# A minibinder against an Imm1 family immunity protein

The starting design was a 65-residue helical minibinder with this sequence: MIRLKNVLYRIQIRLERIFKLVEFVGDEKLRKIFEKYIEKLKKAPIKEQDEIVFELREEIFDYLQ

Its target was an Imm1 family immunity protein from Actinokineospora inagensis, or possibly one domain of it: MTFATAYYSRVHESVGIPLASAEELDALLVDLSTQPYPIAVQVYFEDDPTTPEFAIGVDRDHGVLYHSGRSHHGIWYSHDPTTSTAGVTEYENMDTPVEMPDSARLPLTQIRAAAAEFFHSRGDRPTSIAWREQT

Folding the sequences together gives this model.
């Protein structure tokens, strides 16, 4: 009987948007991918105060992941192993900007699959994509 | 917990989740660690907020080990 809660807009502030399943999270990401600007969502399991920090950036047909917690100390971003790009893209999260590295950008299909992993594992760092620690 | 006006909304969400953890554990030393970082955030420029919250989480997890 576990909900996750998503936060991406100031309108829902501390109430958030309930997600009852990985499918509901996926539908949210697809919906956000239609927005004309990059947008990020924070996701927590409501009944687990130890949920790792997890943020999903969506920018049309690409996205980025942030994860920090449990067995992965430090700050970790998804990583495209084929890139040497050093730039950043600004995502809107709770109507405030956050920069995420362009080297973290992966096709949205991989981002969505990884987000489903996070949901099914109740917070573990997804294993279907590469990660890079930010130093 | 009381909303910090100088703090970005996305950071406030993280703080509320950390506060939920601190209250769940119910340990007085953990509460003092949390209060220390709240005072630091009140004085810090916006650009330092992400790092301060990360340091808070790291100190809490180190204490709980």

All structures and binding outcomes described here were computed, and none was measured in an experiment.

The binder laid its first helix across the target's strands and adjoining loops. At one end, binder L8, Y9 and R10 met the target's stretch from N93 to V98. In the middle, binder I13 rested among target Y7, Y44 and M94, and binder R14 paired with target E53. Farther along, binder R17, K20, L21 and F24 faced the acidic target loop around E46 and P49. From the third helix, binder F54 touched target G74 and I75, while binder R57 reached target E53 and S68.

Each step below altered the best design so far, and only predicted improvements were carried forward.

## Step 1: R3A

Binder R3, in the N-terminal loop, had no lasting contact with the target. The R3A mutant was classified as affinity-reducing in the prediction, and the starting design was retained. Alanine made no lasting contact either, so the contacts did not explain the loss.

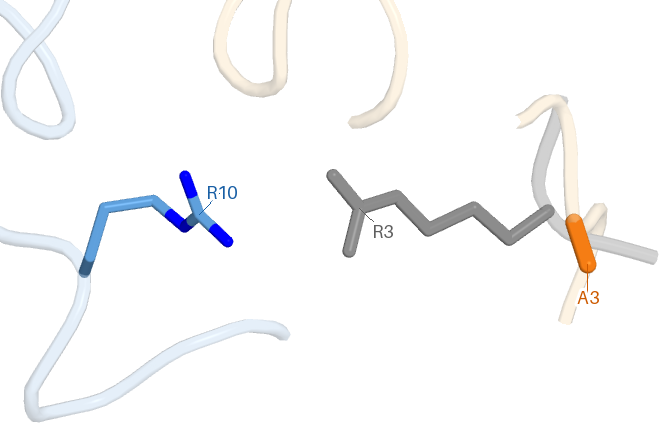
R3A near target R10, with the old side chain in gray, the new one in orange and the target residue in blue. In every panel, a dashed line is a polar contact in that particular model; only those that persist from model to model count as bonds in the text.

## Step 2: L8S

Binder L8, just before the first helix, lay against target T96. Carrying L8S, the modelled complex appeared more stable than the starting one, and this became the best design so far.

Serine still touched T96. Next door, binder Y9 gained packing and a backbone hydrogen bond with target D95, while binder R10 traded packing against target M94 for Q42. A smaller side chain may have let this end of the helix settle more comfortably.

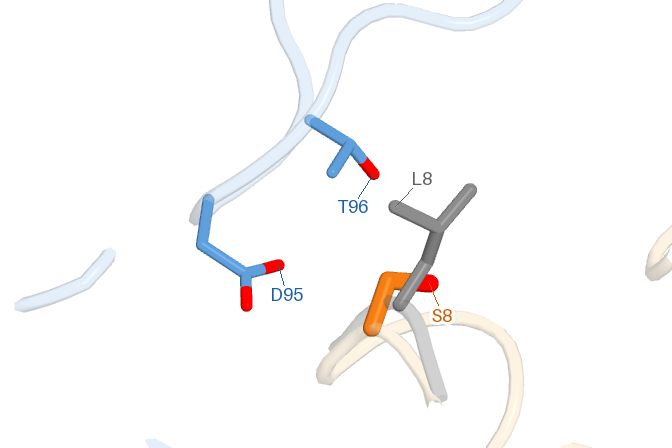
L8S beside target D95 and T96.

## Step 3: R14F

Binder R14, in the first helix, leaned on target E53 and formed a salt bridge with it. The computed verdict on R14F was a large loss, and arginine stayed.

Phenylalanine still touched E53, but the salt bridge was gone, the binder shifted, and its Y9 lost hold of target D95. An aromatic ring was probably a poor partner for a carboxylate that had been paired with a positive charge.

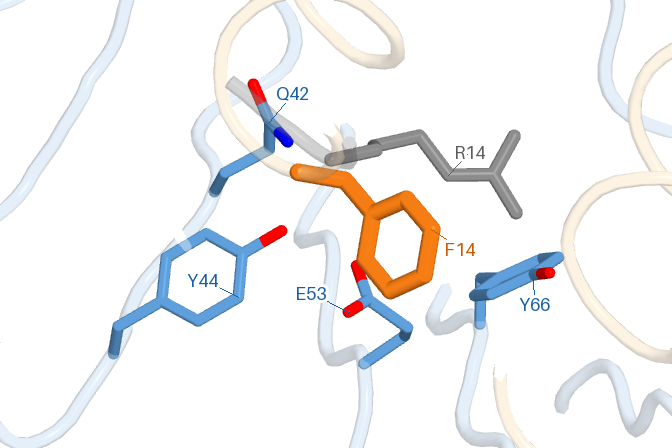
R14F among target Q42, Y44, E53 and Y66.

## Step 4: Y9A

Binder Y9, at the start of the first helix, touched target E13, M94 and D95 and made a backbone hydrogen bond to D95. The Y9A change seemed to do little to predicted binding and was not kept.

Alanine retained only the contact with M94. The ring and the interactions with E13 and D95 apparently brought little net benefit.

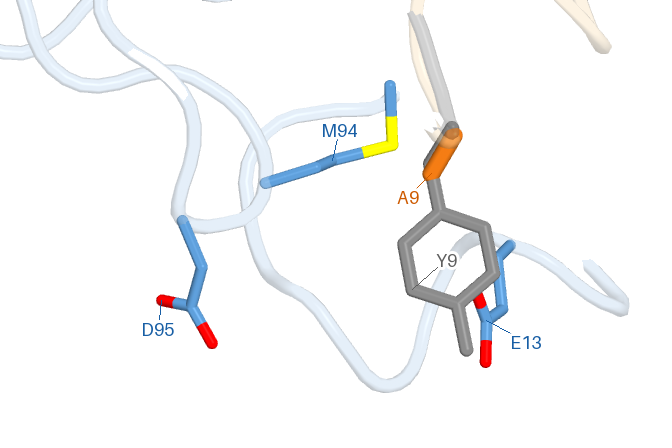
Y9A with target E13, M94 and D95.

## Step 5: F54Y/R57E

In the third helix, binder F54 rested on target I75, while binder R57 formed a salt bridge with target E53 and hydrogen-bonded to the side chain and backbone of target S68. Set against the best design so far, the F54Y/R57E variant was predicted to bind far more weakly and was dropped.

No reliable bound arrangement emerged. Repulsion between the new glutamate and E53 was a plausible cause, although the tyrosine's effect could not be separated from it.

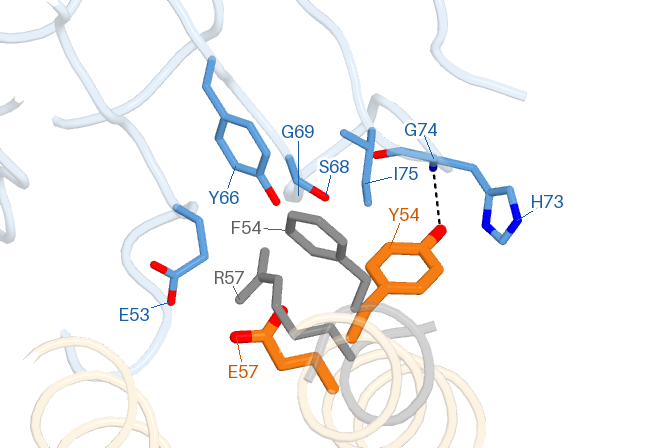
F54Y/R57E with target residues including E53, S68, H73 and I75.

## Step 6: R17D/F24E

Binder R17 hydrogen-bonded to target Y7, lay on Y44 and formed a salt bridge with E46. Binder F24 covered target P49. The R17D/F24E mutant was predicted to be strongly affinity-reducing and was discarded.

The binder could no longer be placed with confidence. Both changes brought negative charge toward an already acidic loop while removing packing surface, and either could have been responsible.

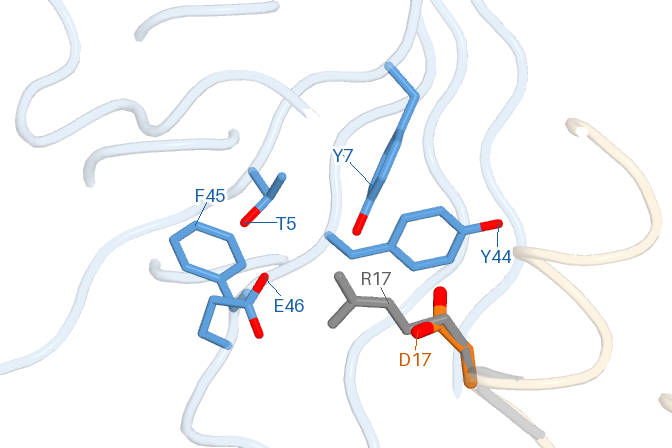
R17D, with the variant laid onto the earlier design's pose, near target Y7, Y44 and E46.

## Step 7: R14I/Q65K

Binder R14 was paired with target E53, whereas the binder's last residue, Q65, had no steady partner. With R14I/Q65K, the computed complex appeared far less stable than that of the best design so far, and neither change was kept.

Isoleucine touched E53 without complementing its charge, and contacts with target D95 and V98 lapsed. Binder K65 stayed free of the target, which made the missing salt bridge the likelier cause.

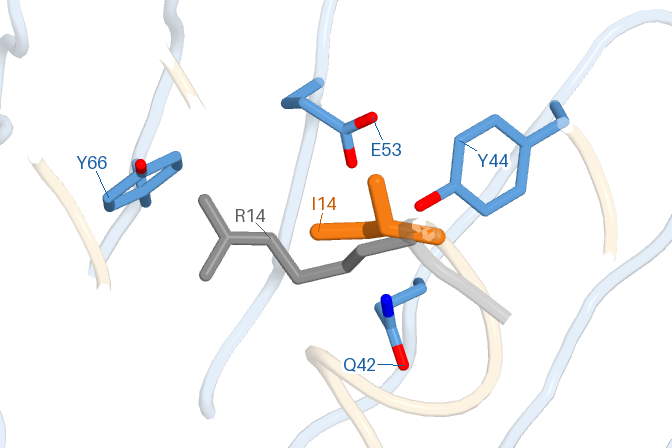
R14I among target Q42, Y44, E53 and Y66.

## Step 8: I13F

Binder I13 nestled against target Y7, S14, Y44 and M94. For I13F the predicted verdict was a loss, so isoleucine remained.

The ring kept Y7, Y44 and M94 but reached target Q42 instead of S14. Binder R10 lost its own packing on Q42, and binder Y9 let go of target D95. This largely hydrophobic site seemed to accept the bulkier residue only by disturbing its neighbors.

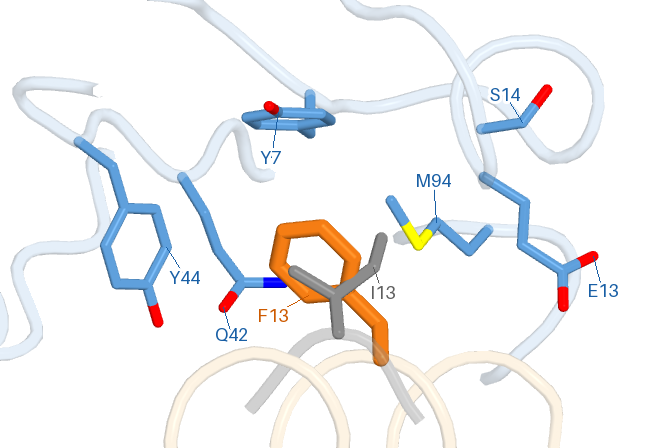
I13F surrounded by target Y7, S14, Q42, Y44 and M94.

## Step 9: R14E

This change reversed the charge of binder R14, the salt-bridge partner of target E53. R14E seemed to hurt predicted binding severely and was not adopted.

The variant found no convincing position on the target, probably because one carboxylate would have faced another. Aromatic, aliphatic and acidic replacements had now all fared badly, suggesting that the site depended on arginine's charge and reach.

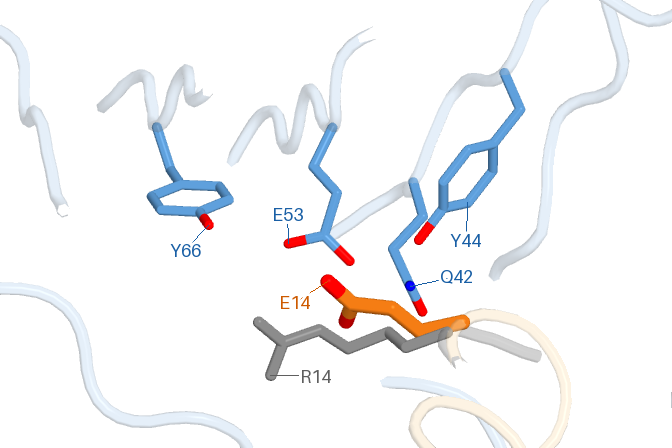
R14E, with the variant laid onto the earlier design's pose, among target Q42, Y44, E53 and Y66.

## Step 10: Q65S

Binder Q65, at the C-terminus, made no persistent contact with the target. The Q65S variant and the best design so far were predicted to bind about equally, and glutamine stayed.

Serine likewise found no partner, consistent with a position outside the interface. Packing of binder I13 on target Y44 and of binder L21 on target T50 dropped away without evident cost.

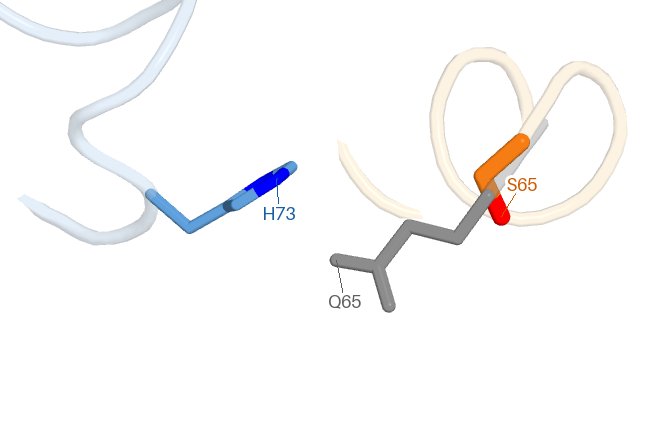
Q65S shown with target H73.

## Step 11: S8L/R17D

Binder S8 touched target T96, and binder R17 engaged target Y7, Y44 and E46. The prediction classed the S8L/R17D mutant as strongly affinity-reducing, and it was set aside.

No dependable binding mode was found. Leucine at position 8 had allowed the starting design to dock, so suspicion fell mainly on the aspartate. As in step 6, it put a short acidic side chain near target E46.

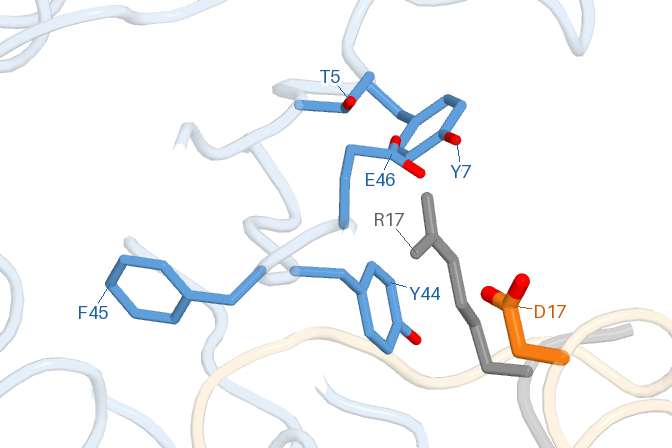
R17D, with the variant overlaid on the earlier design's pose, beside target Y7, Y44, F45 and E46.

## Step 12: K20Y

Binder K20, in the later part of the first helix, formed a salt bridge with target E46. Carrying K20Y, the modelled complex appeared more stable than that of the best design so far, and the change joined L8S.

Tyrosine hydrogen-bonded to the backbone of E46 and lay against target P49. Aromatic rings pack well on proline, and this fit probably outweighed the surface salt bridge. The gain came even though binder Y9 lost target D95 and binder R10 lost its packing on target Q42.

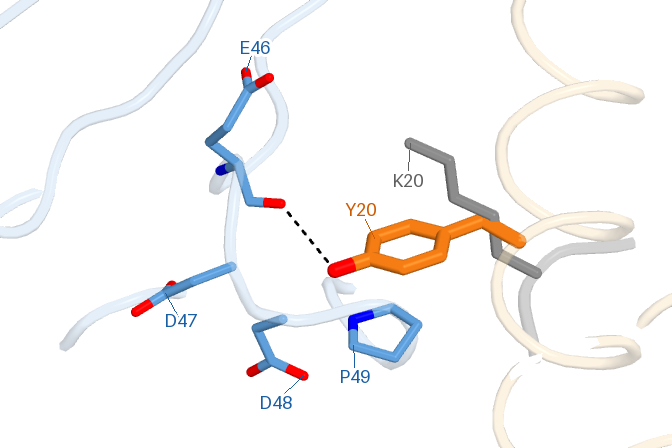
K20Y beside target E46, D47, D48 and P49.

## Step 13: R17F

In the new best design, binder R17 lay on target Y44 and hydrogen-bonded to the backbone of F45 and D48, no longer pairing with E46. The computed verdict on R17F was neutral, and the best design so far stood.

Phenylalanine packed against target Y7, Y44, E46 and T51, and the contacts with target D95 and Q42 returned. However, binder Y20 and R57 lost hydrogen bonds to the target backbone at E46 and T51, respectively. New packing seemed roughly to repay the lost polar interactions.

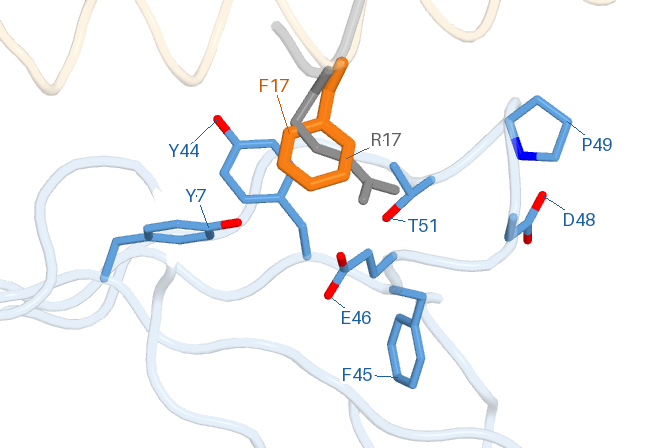
R17F with target residues including Y7, Y44, E46 and T51.

## Step 14: R17F/F54H

Binder R17 still met target Y44, F45 and D48, while binder F54 rested on target G74 and I75. The R17F/F54H pair seemed to help predicted binding, and both changes were carried forward.

Binder F17 made the same contacts as in step 13, and binder H54 touched only I75. Since R17F alone had been neutral, histidine appeared to tip the balance, though it was never tried without F17. A smaller, more polar ring may have suited that target loop, but the contacts gave no clear explanation.

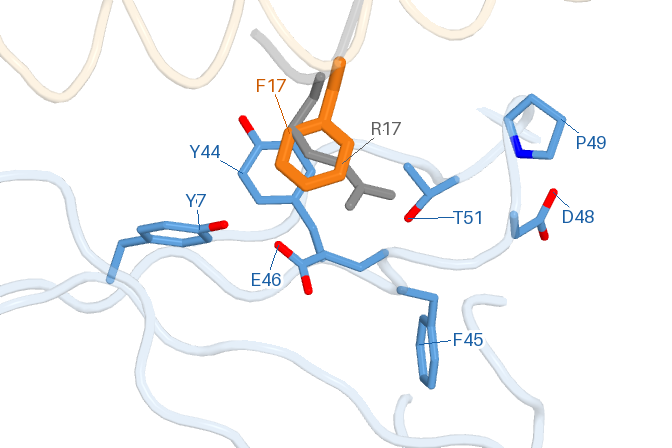
R17F near target Y7, Y44, E46, P49 and T51.

## Step 15: I46T/R57H

In the third helix, binder I46 only grazed target T96, whereas binder R57 held target E53 by a salt bridge and S68 by hydrogen bonds. Compared with the best design so far, the I46T/R57H variant was predicted to bind far more weakly and was dropped.

Threonine remained at the fringe. Histidine touched E53 and S68 and still hydrogen-bonded to the serine, but lost the salt bridge and the bond to the S68 backbone. Those losses were the likelier cause, although neither change was tested alone.

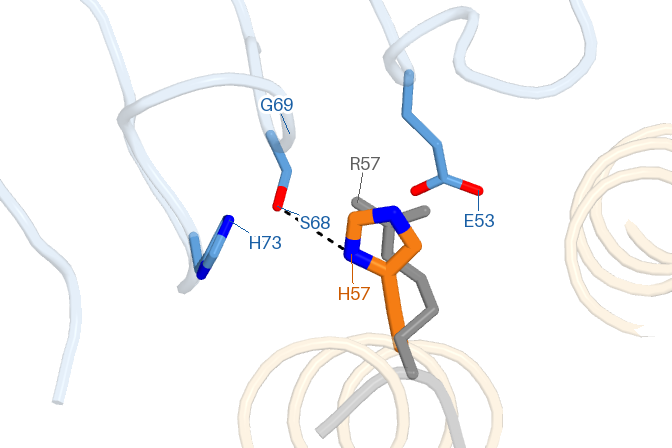
R57H with target E53, S68, G69 and H73.

## Step 16: S8R

Binder S8 sat against target T96 at the entrance to the first helix. The S8R mutant was classified as strongly affinity-reducing in the prediction, and serine was retained.

The binder's placement became uncertain. Together with the earlier advantage of serine over leucine, this suggested that there was little room here for a long side chain, even a positive one near target D95.

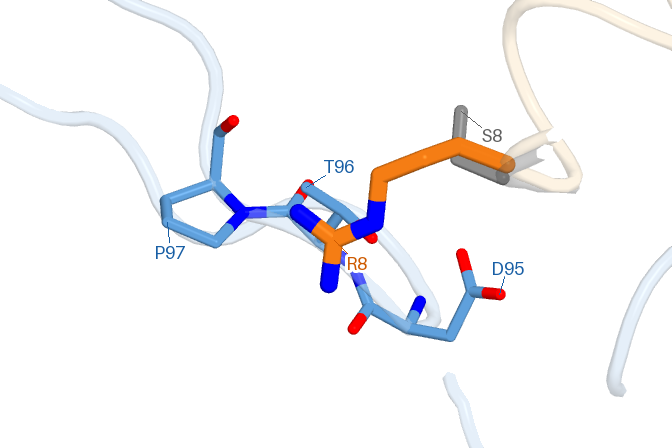
S8R, with the variant laid onto the earlier design's pose, beside target D95, T96 and P97.

## Step 17: Y9P/F17L

Binder Y9 touched target E13, S14, M94 and D95, with a backbone hydrogen bond to D95. Binder F17 spanned target Y7, Y44, E46 and T51. With Y9P/F17L, the modelled complex appeared far less stable than that of the best design so far, and the pair was discarded.

Proline kept only M94, and leucine only Y44 and E46. Binder I13, Y20 and F24 also lost packing. Proline lacks a backbone amide hydrogen and may have constrained the helix start in a way alanine had not, while leucine covered less surface than the ring. Their shares of the loss remained unresolved.

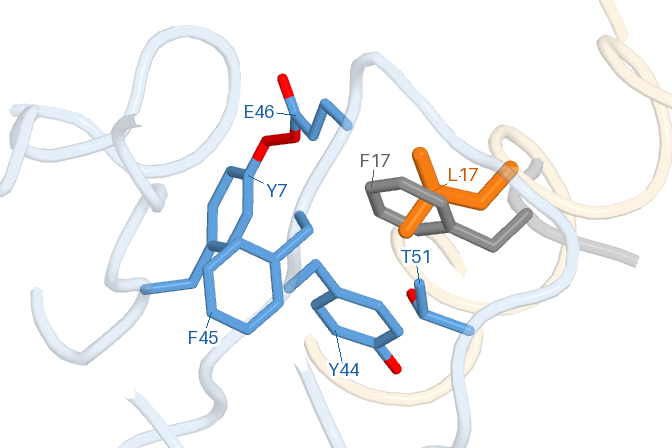
F17L among target Y7, Y44, F45, E46 and T51.

## Step 18: I46L

Binder I46 made only glancing contact with target T96. The predicted verdict on I46L was neutral, and isoleucine stayed. Leucine had no steady contact with the target, so exchanging these similar hydrophobic residues probably gave up little of value.

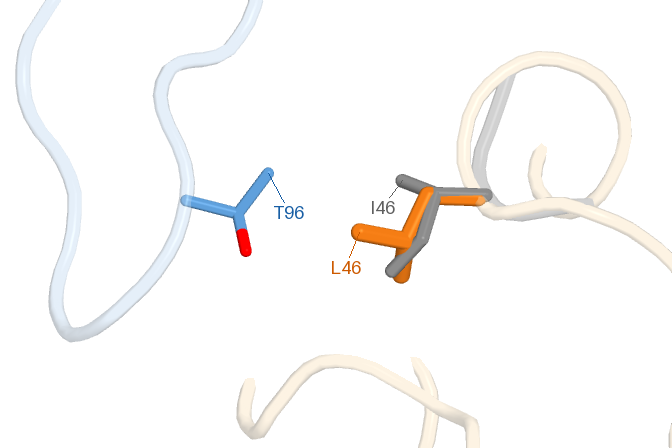
I46L near target T96.

## Step 19: S8Y/R57K

Binder S8 touched target T96, and binder R57 linked target E53 and S68. The S8Y/R57K pair seemed to hurt predicted binding greatly and was not kept.

No trustworthy arrangement of the complex resulted. Tyrosine may have crowded position 8, while lysine preserved the charge at 57 but lacked arginine's broad hydrogen-bonding group. Either change, or both, could have accounted for the loss.

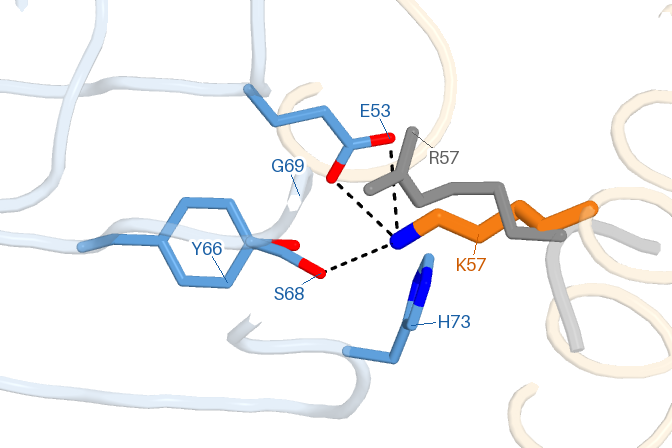
R57K with target E53, Y66, S68, G69 and H73.

## The resulting design

The best design overall came from step 14 and carried L8S/R17F/K20Y/F54H. Its predicted binding was far better than that of the starting design, and its interface was modelled with confidence.

Its sequence was: MIRLKNVSYRIQIRLEFIFYLVEFVGDEKLRKIFEKYIEKLKKAPIKEQDEIVHELREEIFDYLQ

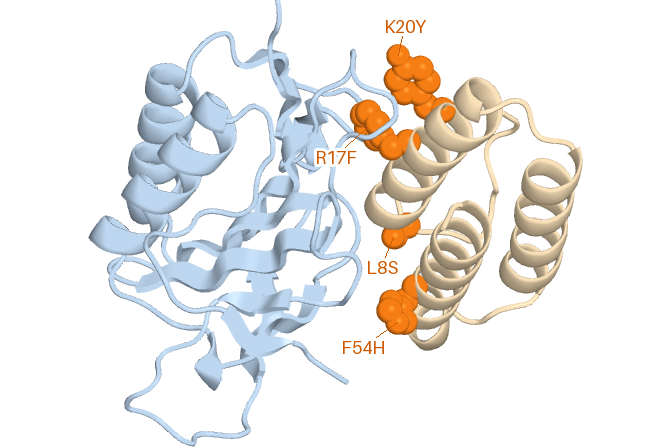
The whole final complex, with the target in pale blue, the binder in pale orange and the side chains that differ from the start as orange spheres.

## What this target wants from a binder

The predictions favored arginine at binder positions 14 and 57, both paired with target E53 and the latter also hydrogen-bonded to target S68. Every variant that replaced either fared far worse. The evidence was firmer for R14, since R57 was only ever changed alongside another residue.

Around these charge pairs, the predictions favored packing of a suitable size. Isoleucine outdid phenylalanine at binder position 13, against target Y7, Y44 and M94. Tyrosine outdid lysine at position 20, joining binder L21 and F24 around target P49. Position 17 accepted arginine or phenylalanine over target Y44, and the best combination paired phenylalanine there with histidine at 54, against target I75. Position 8 did best with a small serine beside target T96. The ring of binder Y9 appeared dispensable, and conservative changes at 46 and 65 made little difference.

The predictions argued against bulky residues at position 8 and against acidic residues facing target E53 or the loop around E46. They also gave reason for caution over proline at 9 combined with leucine at 17, and over replacing binder R3, which seemed to matter despite having no steady contact with the target.